Shaping a minibinder against a SnoaL-like protein

The binder covers a patch of helix, strands and loops on a SnoaL-like domain-containing protein from Actinomycetes, a surface where nonpolar side chains lie among charged and polar ones. Every structure and every effect on binding described here is computed rather than measured.

Target sequence: MNHAHPTEHSAAAHAELRRRIDEAVDALRTKDLAALERLYTPDVVSFDIEPPLQHVGIAAKLANWARVFEVFDTVTYEVRDLTFTAGADVAFGHAFARLGGTRADGTATSGIWVRVSYGLRRIDGAWLIAHDQVSVPLDIRTGRGVVDLEP

Starting minibinder, 78 residues long: RSLRDMDRDEQAEYFSENYGLDPDEFFGENGFLYEDFMYLFGILMRIFANDEDLDEEALERAIDSFYHDWRRKHLGDR

This is the structural model for those sequences.
């Protein structure tokens, strides 16, 4: 097995992983909690950009998304520079993402760019997200997140 | 003080001053509703207040519409 370079099998895994993230983006854009539930392991651990320190389990993860969905009439979600490294049954990846949307009053925003890291496991033939983390750089001197960087 | 620069305590004061929302008076034993409101408002501000193309008047309109949407959904038409 060659871990240093992609193979035809590895290219197929990367395509499947990209489709999984595309499904996540579509579920966010349609506010489809049932679709989101199917994308994660039941015991997912998620580190969001805001407190609390972590969300453990799919119920907590979905509750957090439900709160985000209450803010928006429509949701936009952009992913840039999505990259994976995949073995047979585990993978990790990273991207930049931007959550935005519109309100019924016509106000709209594209959001801020955040860093997203993913850990995935292949379970019963499907890649599921077992861990994700969302972050912006922290300016340690001021204690402020840096929200104006662009990929 | 700009709307974009409010911290959590300043946000609570803003709603107290502009909408009469005092967590101890309006929510009482329903502190969960106040915490839910302030959490949702924090999400709104993180996403909209960091958009430098959105002017302050548009941000004020978003805040006002958010408050009335939330009130209608969770408190009804009273």
């Amino acid at each position: 097995m060659n871990h240093a370079h992609p193979t035809e099998h590895s290219a197929a895994a990367h395509a499947e992983l990209r489709r999984r993230i595309d499904e996540a983006v579509d579920a966010l854009r349609t506010k489809d909690l049932a679709a989101l539930e199917r994308l994660y392991t039941p015991d997912v651990v998620s580190f969001d950009i805001e407190p609390p320190l972590q969300h453990v389990g799919i119920a907590a993860k979905l509750a957090n998304w439900a709160r985000v969905f209450e803010v928006f009439d429509t949701v936009t979600y952009e992913v840039r520079d999505l990259t994976f490294t995949a073995g047979a049954d585990v993978a990790f990846g990273h991207a930049f993402a931007r959550l935005g949307g519109t309100r019924a009053d016509g106000t709209a925003t594209s959001g801020i760019w955040v860093r997203v890291s993913y850990g995935l496991r292949r379970i019963d033939g499907a890649w599921l997200i077992a861990h994700d983390q969302v972050s912006v750089p922290l300016d340690i001197r001021t204690g402020r997140g840096v929200v104006d960087l662009e990929p | 003080r700009s709307l974009r620069d409010m911290d959590r305590d300043e946000q609570a004061e803003y709603f107290s001053e502009n909408y009469g929302l005092d967590p101890d008076e309006f929510f009482g034993e329903n502190g969960f509703l106040y915490e839910d409101f302030m959490y949702l408002f924090g999400i709104l501000m993180r996403i909209f207040a960091n958009d430098e193309d959105l002017d302050e008047e548009a941000l004020e309109r978003a805040i006002d519409s958010f408050y009335h949407d939330w009130r209608r959904k969770h408190l009804g038409d009273r």

At the start, the binder's second helix lies against target Arg67, Val71 and Phe72. The following loop meets target Thr107 and Thr109, and the third helix reaches target Arg103 and Asp105. Each new design is compared with the working design, the best so far. Residues belong to the binder unless marked as the target's.

Problem: Does lysine in place of Ile43, with phenylalanine in place of Leu44, weaken or strengthen association with the target?

Solution: It weakens the predicted association. Both original second-helix residues touch target Val71, and Ile43 also meets target Arg67 and Val68. The variant cannot be placed reliably. A charge and a bulky ring may fit this patch poorly, but their effects are not separated.

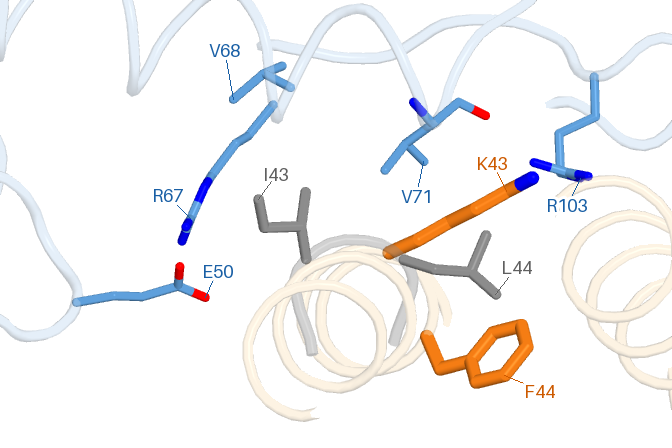
Lysine in place of Ile43 and phenylalanine in place of Leu44 are overlaid on the earlier pose near target Arg67 and Val71, with old side chains gray, new ones orange and target residues blue. Dashes in these pictures mark polar contacts in a single prediction; the text follows the consensus of the predictions, so the two can differ.

Problem: Does the design with threonine in place of Asp51 and arginine in place of Lys73 lose affinity?

Solution: Yes, predicted affinity is lost. Loop residue Asp51 hydrogen-bonds to target Thr109, while Lys73 in the third helix only grazes target Glu70. Disturbing that hydrogen bond may be the cause, but the variant has no dependable bound structure to show it.

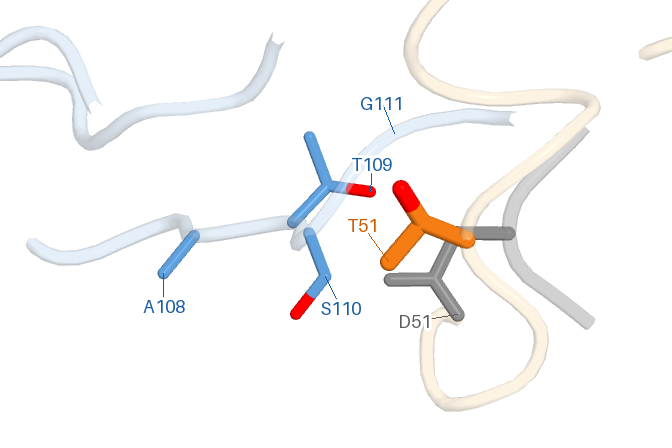
Threonine in place of Asp51 is overlaid on the earlier pose near target Thr109 and Ser110.

Problem: Could you help me understand how leucine in place of Arg46 affects recognition of the target?

Solution: Predicted recognition improves greatly, and this becomes the working design. The second-helix arginine touches target Ile49 and forms a salt bridge with target Glu50. Leucine gives up the bridge and nestles against target Ile49 and Ile112, while Phe48 gains contact with target Thr102. Covering these nonpolar side chains seems worth more than the charge pair.

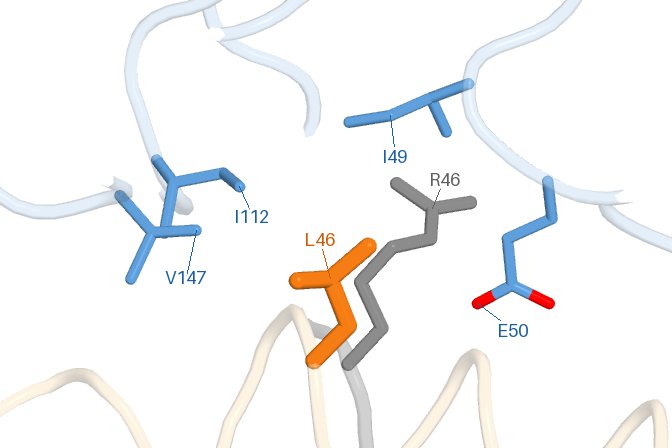
Leucine in place of Arg46 is shown with target Ile49, Glu50 and Ile112.

Problem: Is binding preserved with valine in place of Ile47?

Solution: Yes, modelled binding is essentially preserved. Either side chain reaches from the second helix to target Phe72, so isoleucine's extra carbon appears dispensable. The working design stays as it is.

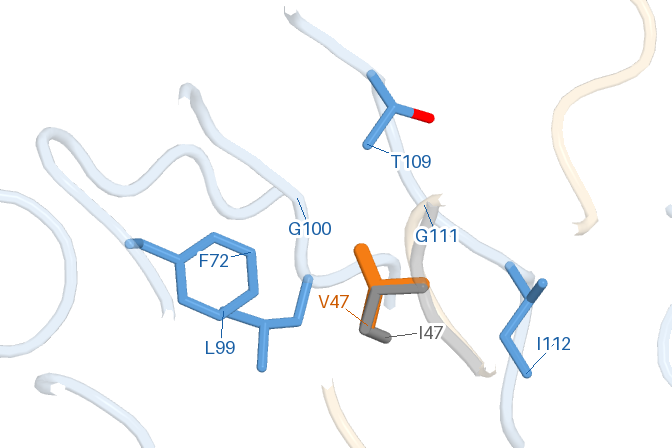
Valine in place of Ile47 is shown with target Phe72 and Leu99.

Problem: What does aspartate in place of Glu10 do to binding?

Solution: It leaves predicted binding unchanged and is not kept. Neither acid makes lasting contact with the target from this first-helix position.

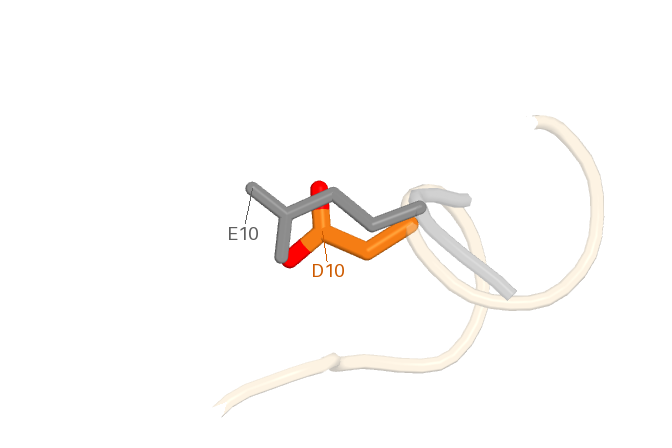
Aspartate in place of Glu10 is shown with no target residue nearby.

Problem: True or false: with methionine in place of Leu40 and valine in place of Ile47, the binder no longer binds as well as the working design?

Solution: False; it is predicted to bind better, and both mutations are kept. Met40, in the second helix, touches target Arg67, Glu70 and Val71 as leucine does, and Val47 retains target Phe72. Tyr39 gains a hydrogen bond to target Asp48, and His74 meets target Glu70. Since valine alone is neutral, the flexible methionine probably helps the interface settle.

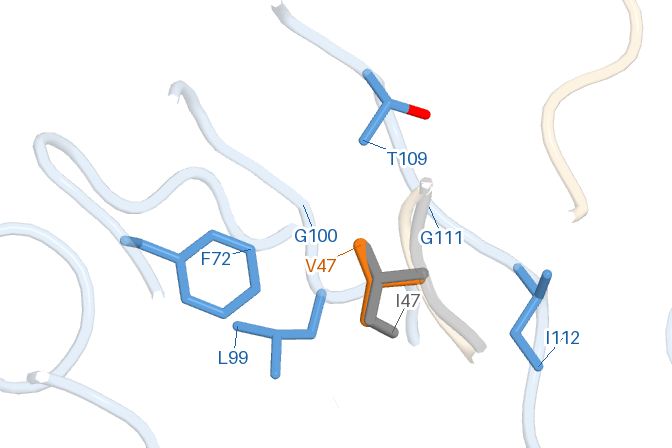
Valine in place of Ile47 is shown with target Phe72 and Leu99.

Problem: Do leucine in place of Val47, serine in place of Arg61 and tyrosine in place of Phe66 weaken or strengthen association?

Solution: They sharply weaken the computed association. Leu47 adds contacts with target Leu99 and Thr109. In the third helix, Ser61 reduces a salt bridge with target Asp105 to a hydrogen bond, and Tyr66 loses a faint contact with target Val71. Tyr39 also loses its bond to target Asp48. No single mutation can be blamed.

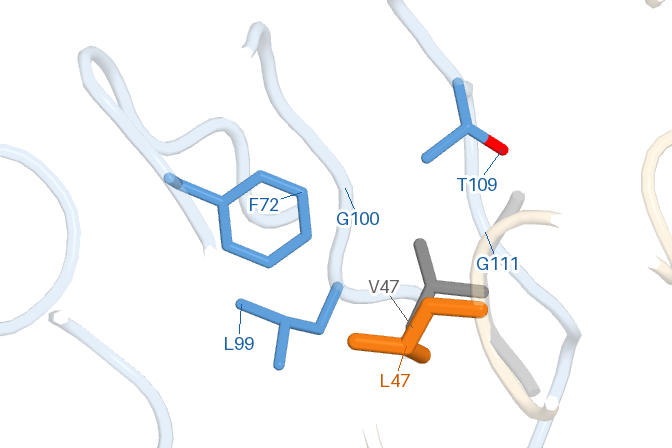
Leucine in place of Val47 is shown with target Phe72, Leu99 and Thr109.

Problem: Does the design with tyrosine in place of Lys73 lose affinity?

Solution: Yes, much predicted affinity is lost. In the working design, Lys73 forms a salt bridge with target Glu70. Tyrosine still touches that glutamate but cannot pair with its charge, which suggests that the positive charge matters. Leu44 also parts from target Arg103.

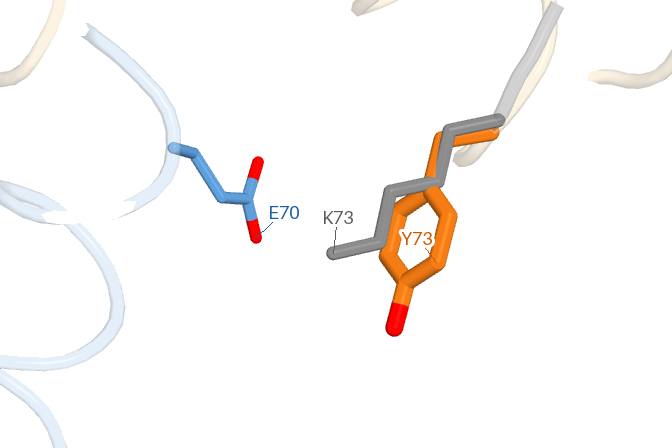
Tyrosine in place of Lys73 is shown with target Glu70.

Problem: How do methionine in place of Leu44, methionine in place of Leu46 and isoleucine in place of Val47 affect recognition?

Solution: Modelled recognition suffers. Met44 keeps target Val71 but loses target Arg103, Met46 keeps leucine's partners, and Ile47 adds target Leu99. Met40 and Ile43 slip off target Val71, and Tyr39 loses its bond to target Asp48. Together the mutations may seat the helix less snugly.

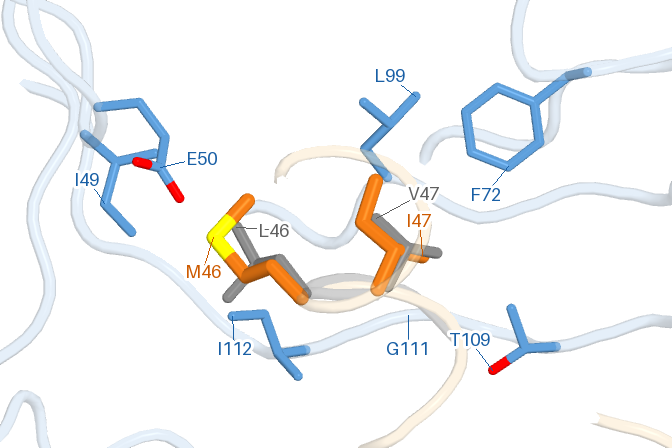
Isoleucine in place of Val47 and methionine in place of Leu46 are shown with target Ile49, Phe72 and Ile112.

Problem: Is binding preserved with alanine in place of Gly31, isoleucine in place of Leu54 and arginine in place of Lys73?

Solution: Predicted binding is preserved and improved, and all three are carried forward. In the loop, Ile54 keeps target Thr107 and adds target Thr109. Arg73 maintains the salt bridge with target Glu70. Position 31 stays off the target, though alanine may steady the second helix. Each mutation's share is unknown.

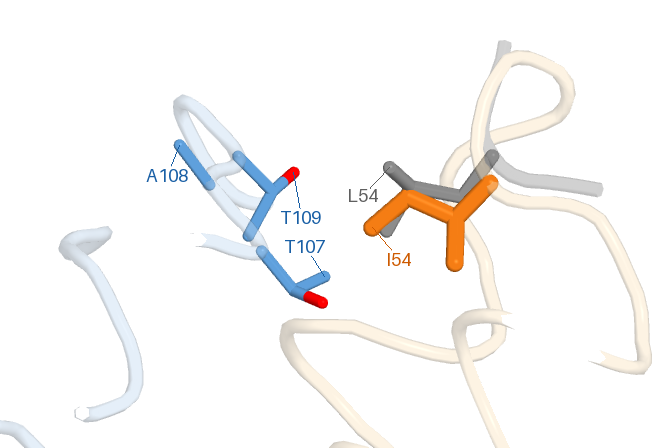
Isoleucine in place of Leu54 is shown with target Thr107 and Thr109.

Problem: What does threonine in place of Leu33 do to binding?

Solution: It severely impairs predicted binding. Leu33 has no stable target contact and the variant finds no convincing placement, so contacts do not explain the result. Leucine may support the second helix better than the polar, beta-branched threonine.

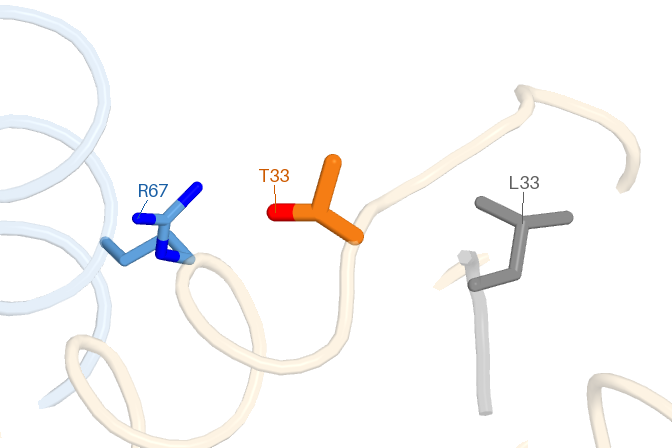
Threonine in place of Leu33 is overlaid on the earlier pose near target Arg67.

Problem: True or false: with methionine in place of Arg1 and aspartate in place of Glu25, binding falls below that of the working design?

Solution: False; it is expected to bind just as well. Both loop positions stay clear of the target, though Ile54 loses touch with target Thr109. Neither mutation is kept.

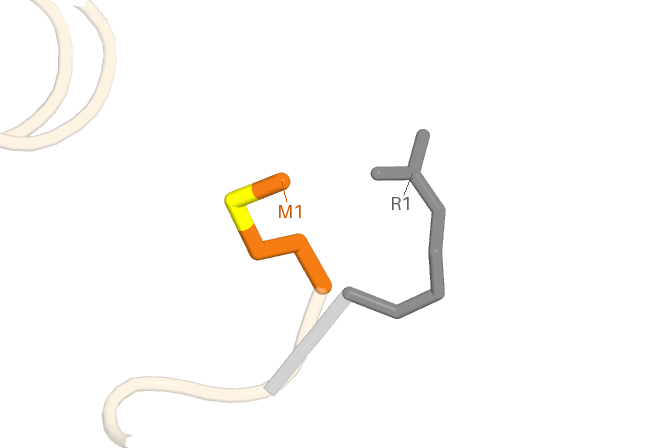
Methionine in place of Arg1 is shown with no target residue nearby.

Problem: Does alanine in place of Ile54 weaken or strengthen association?

Solution: It weakens the modelled association. Alanine appears too short to reach target Thr107 and Thr109 as isoleucine does, and Arg61 loses its bridge to target Asp105. New contacts between Val47 and target Thr109 evidently do not compensate.

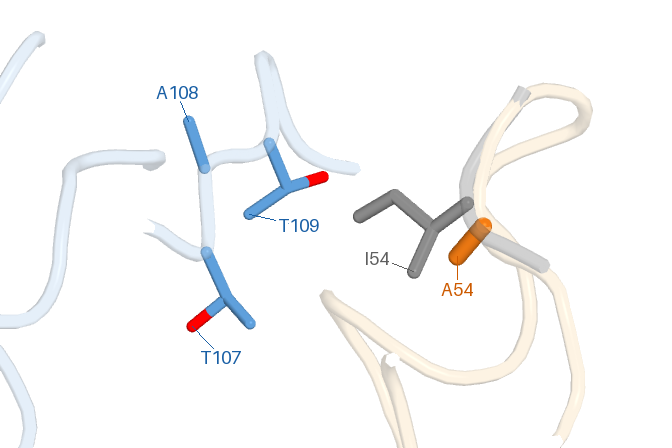
Alanine in place of Ile54 is shown with target Thr107 and Thr109.

Problem: Does the design with alanine in place of Val47 and lysine in place of Arg61 lose affinity?

Solution: No, predicted affinity is preserved, though neither mutation is adopted. Ala47 still touches target Phe72 and adds a backbone hydrogen bond to target Thr109. Lys61 merely brushes target Asp105 instead of bridging to it, and Phe48 loses some packing. Gains and losses may cancel.

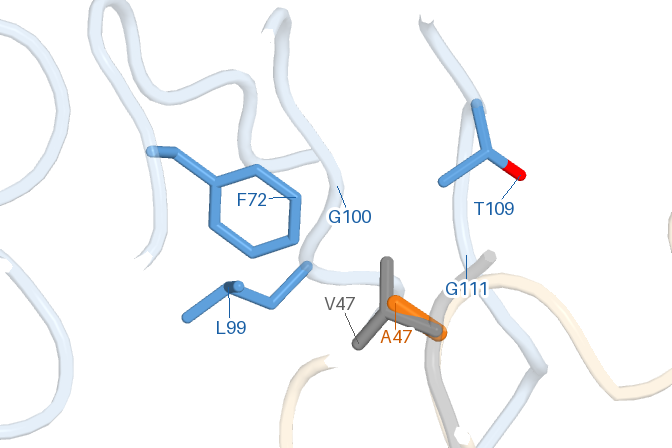
Alanine in place of Val47 is shown with target Phe72 and Thr109.

Problem: How is recognition affected by leucine in place of Asn30, glycine in place of Ala49 and proline in place of Glu52?

Solution: Computed recognition looks essentially the same, and the working design stands. These second-helix and loop positions make no lasting target contact before or after. Phe48 gains target Gly101, while Ile54 loses target Thr109 and Arg61 its salt bridge.

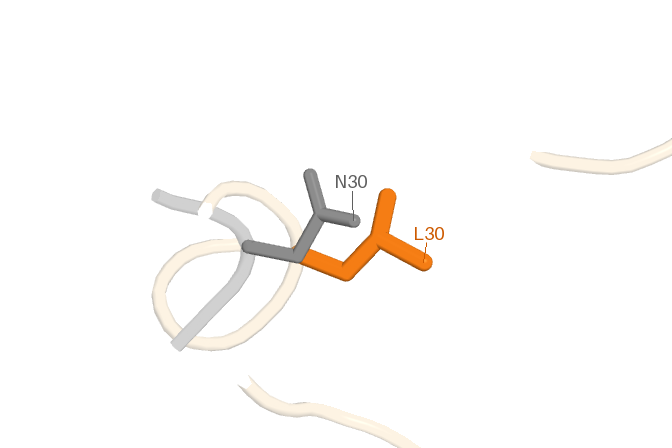
Leucine in place of Asn30 is shown with no target residue nearby.

Problem: Is binding preserved when the present working design takes aspartate in place of Glu10?

Solution: Yes, predicted binding is essentially preserved. Both side chains again lie away from the interface, and glutamate stays.

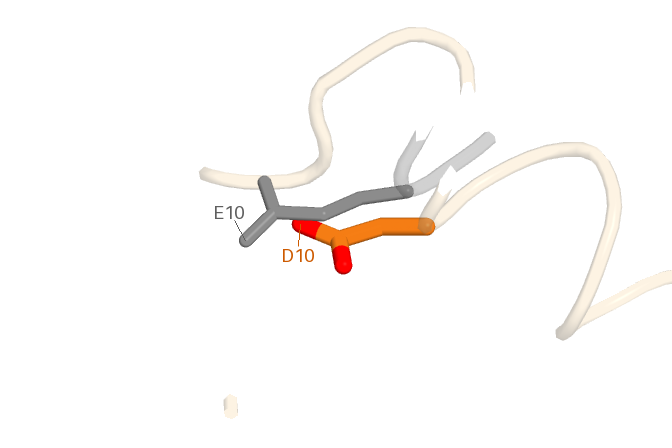
Aspartate in place of Glu10 is shown with no target residue nearby.

Problem: What does lysine in place of Ser16 do to binding?

Solution: It leaves modelled binding unchanged and is not kept. Neither residue engages the target from the first helix, so the added charge presumably finds no partner there.

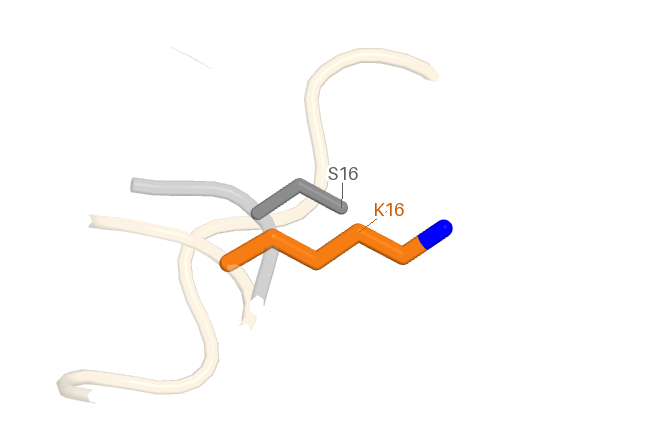
Lysine in place of Ser16 is shown with no target residue nearby.

The best design carries Ala31, Met40, Leu46, Val47, Ile54 and Arg73. It has a confidently modelled interface and is predicted to bind far better than the start.

Final sequence: RSLRDMDRDEQAEYFSENYGLDPDEFFGENAFLYEDFMYMFGILMLVFANDEDIDEEALERAIDSFYHDWRRRHLGDR

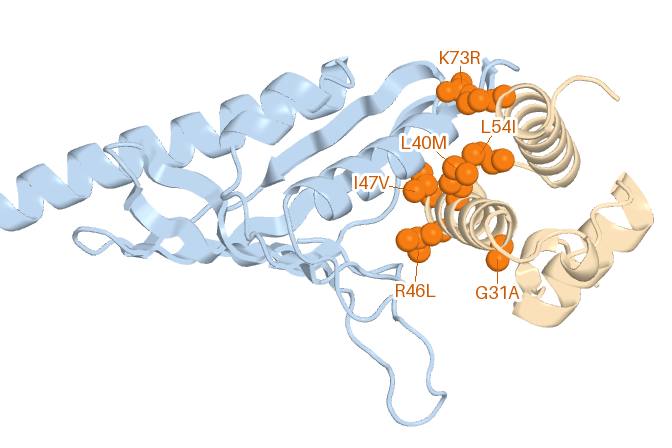
The final complex shows the target in pale blue, the binder in pale orange and side chains changed from the start as orange spheres.

The predictions favor a nonpolar face on the second helix. Leucine at 46, against target Ile49 and Ile112, gives the clearest gain. Met40, Ile43 and Leu44 cover target Val71, a compact side chain at 47 suffices against target Phe72, and Phe48 spreads over the target's strands. In the loop, position 54 needs enough bulk to reach target Thr107.

Around this core, the models favor a positive charge at 73 for target Glu70. They also retain Asp36 with target Arg67, Tyr39 with target Asp48, Asp51 with target Thr109 and Asp69 with target Arg103, while the Arg61 bridge appears dispensable. They disfavor tyrosine at 73, alanine at 54 and threonine at 33, even though Leu33 lies off the interface. Lysine at 43, phenylalanine or methionine at 44, leucine at 47 and threonine at 51 also call for caution, although each is seen only alongside other mutations.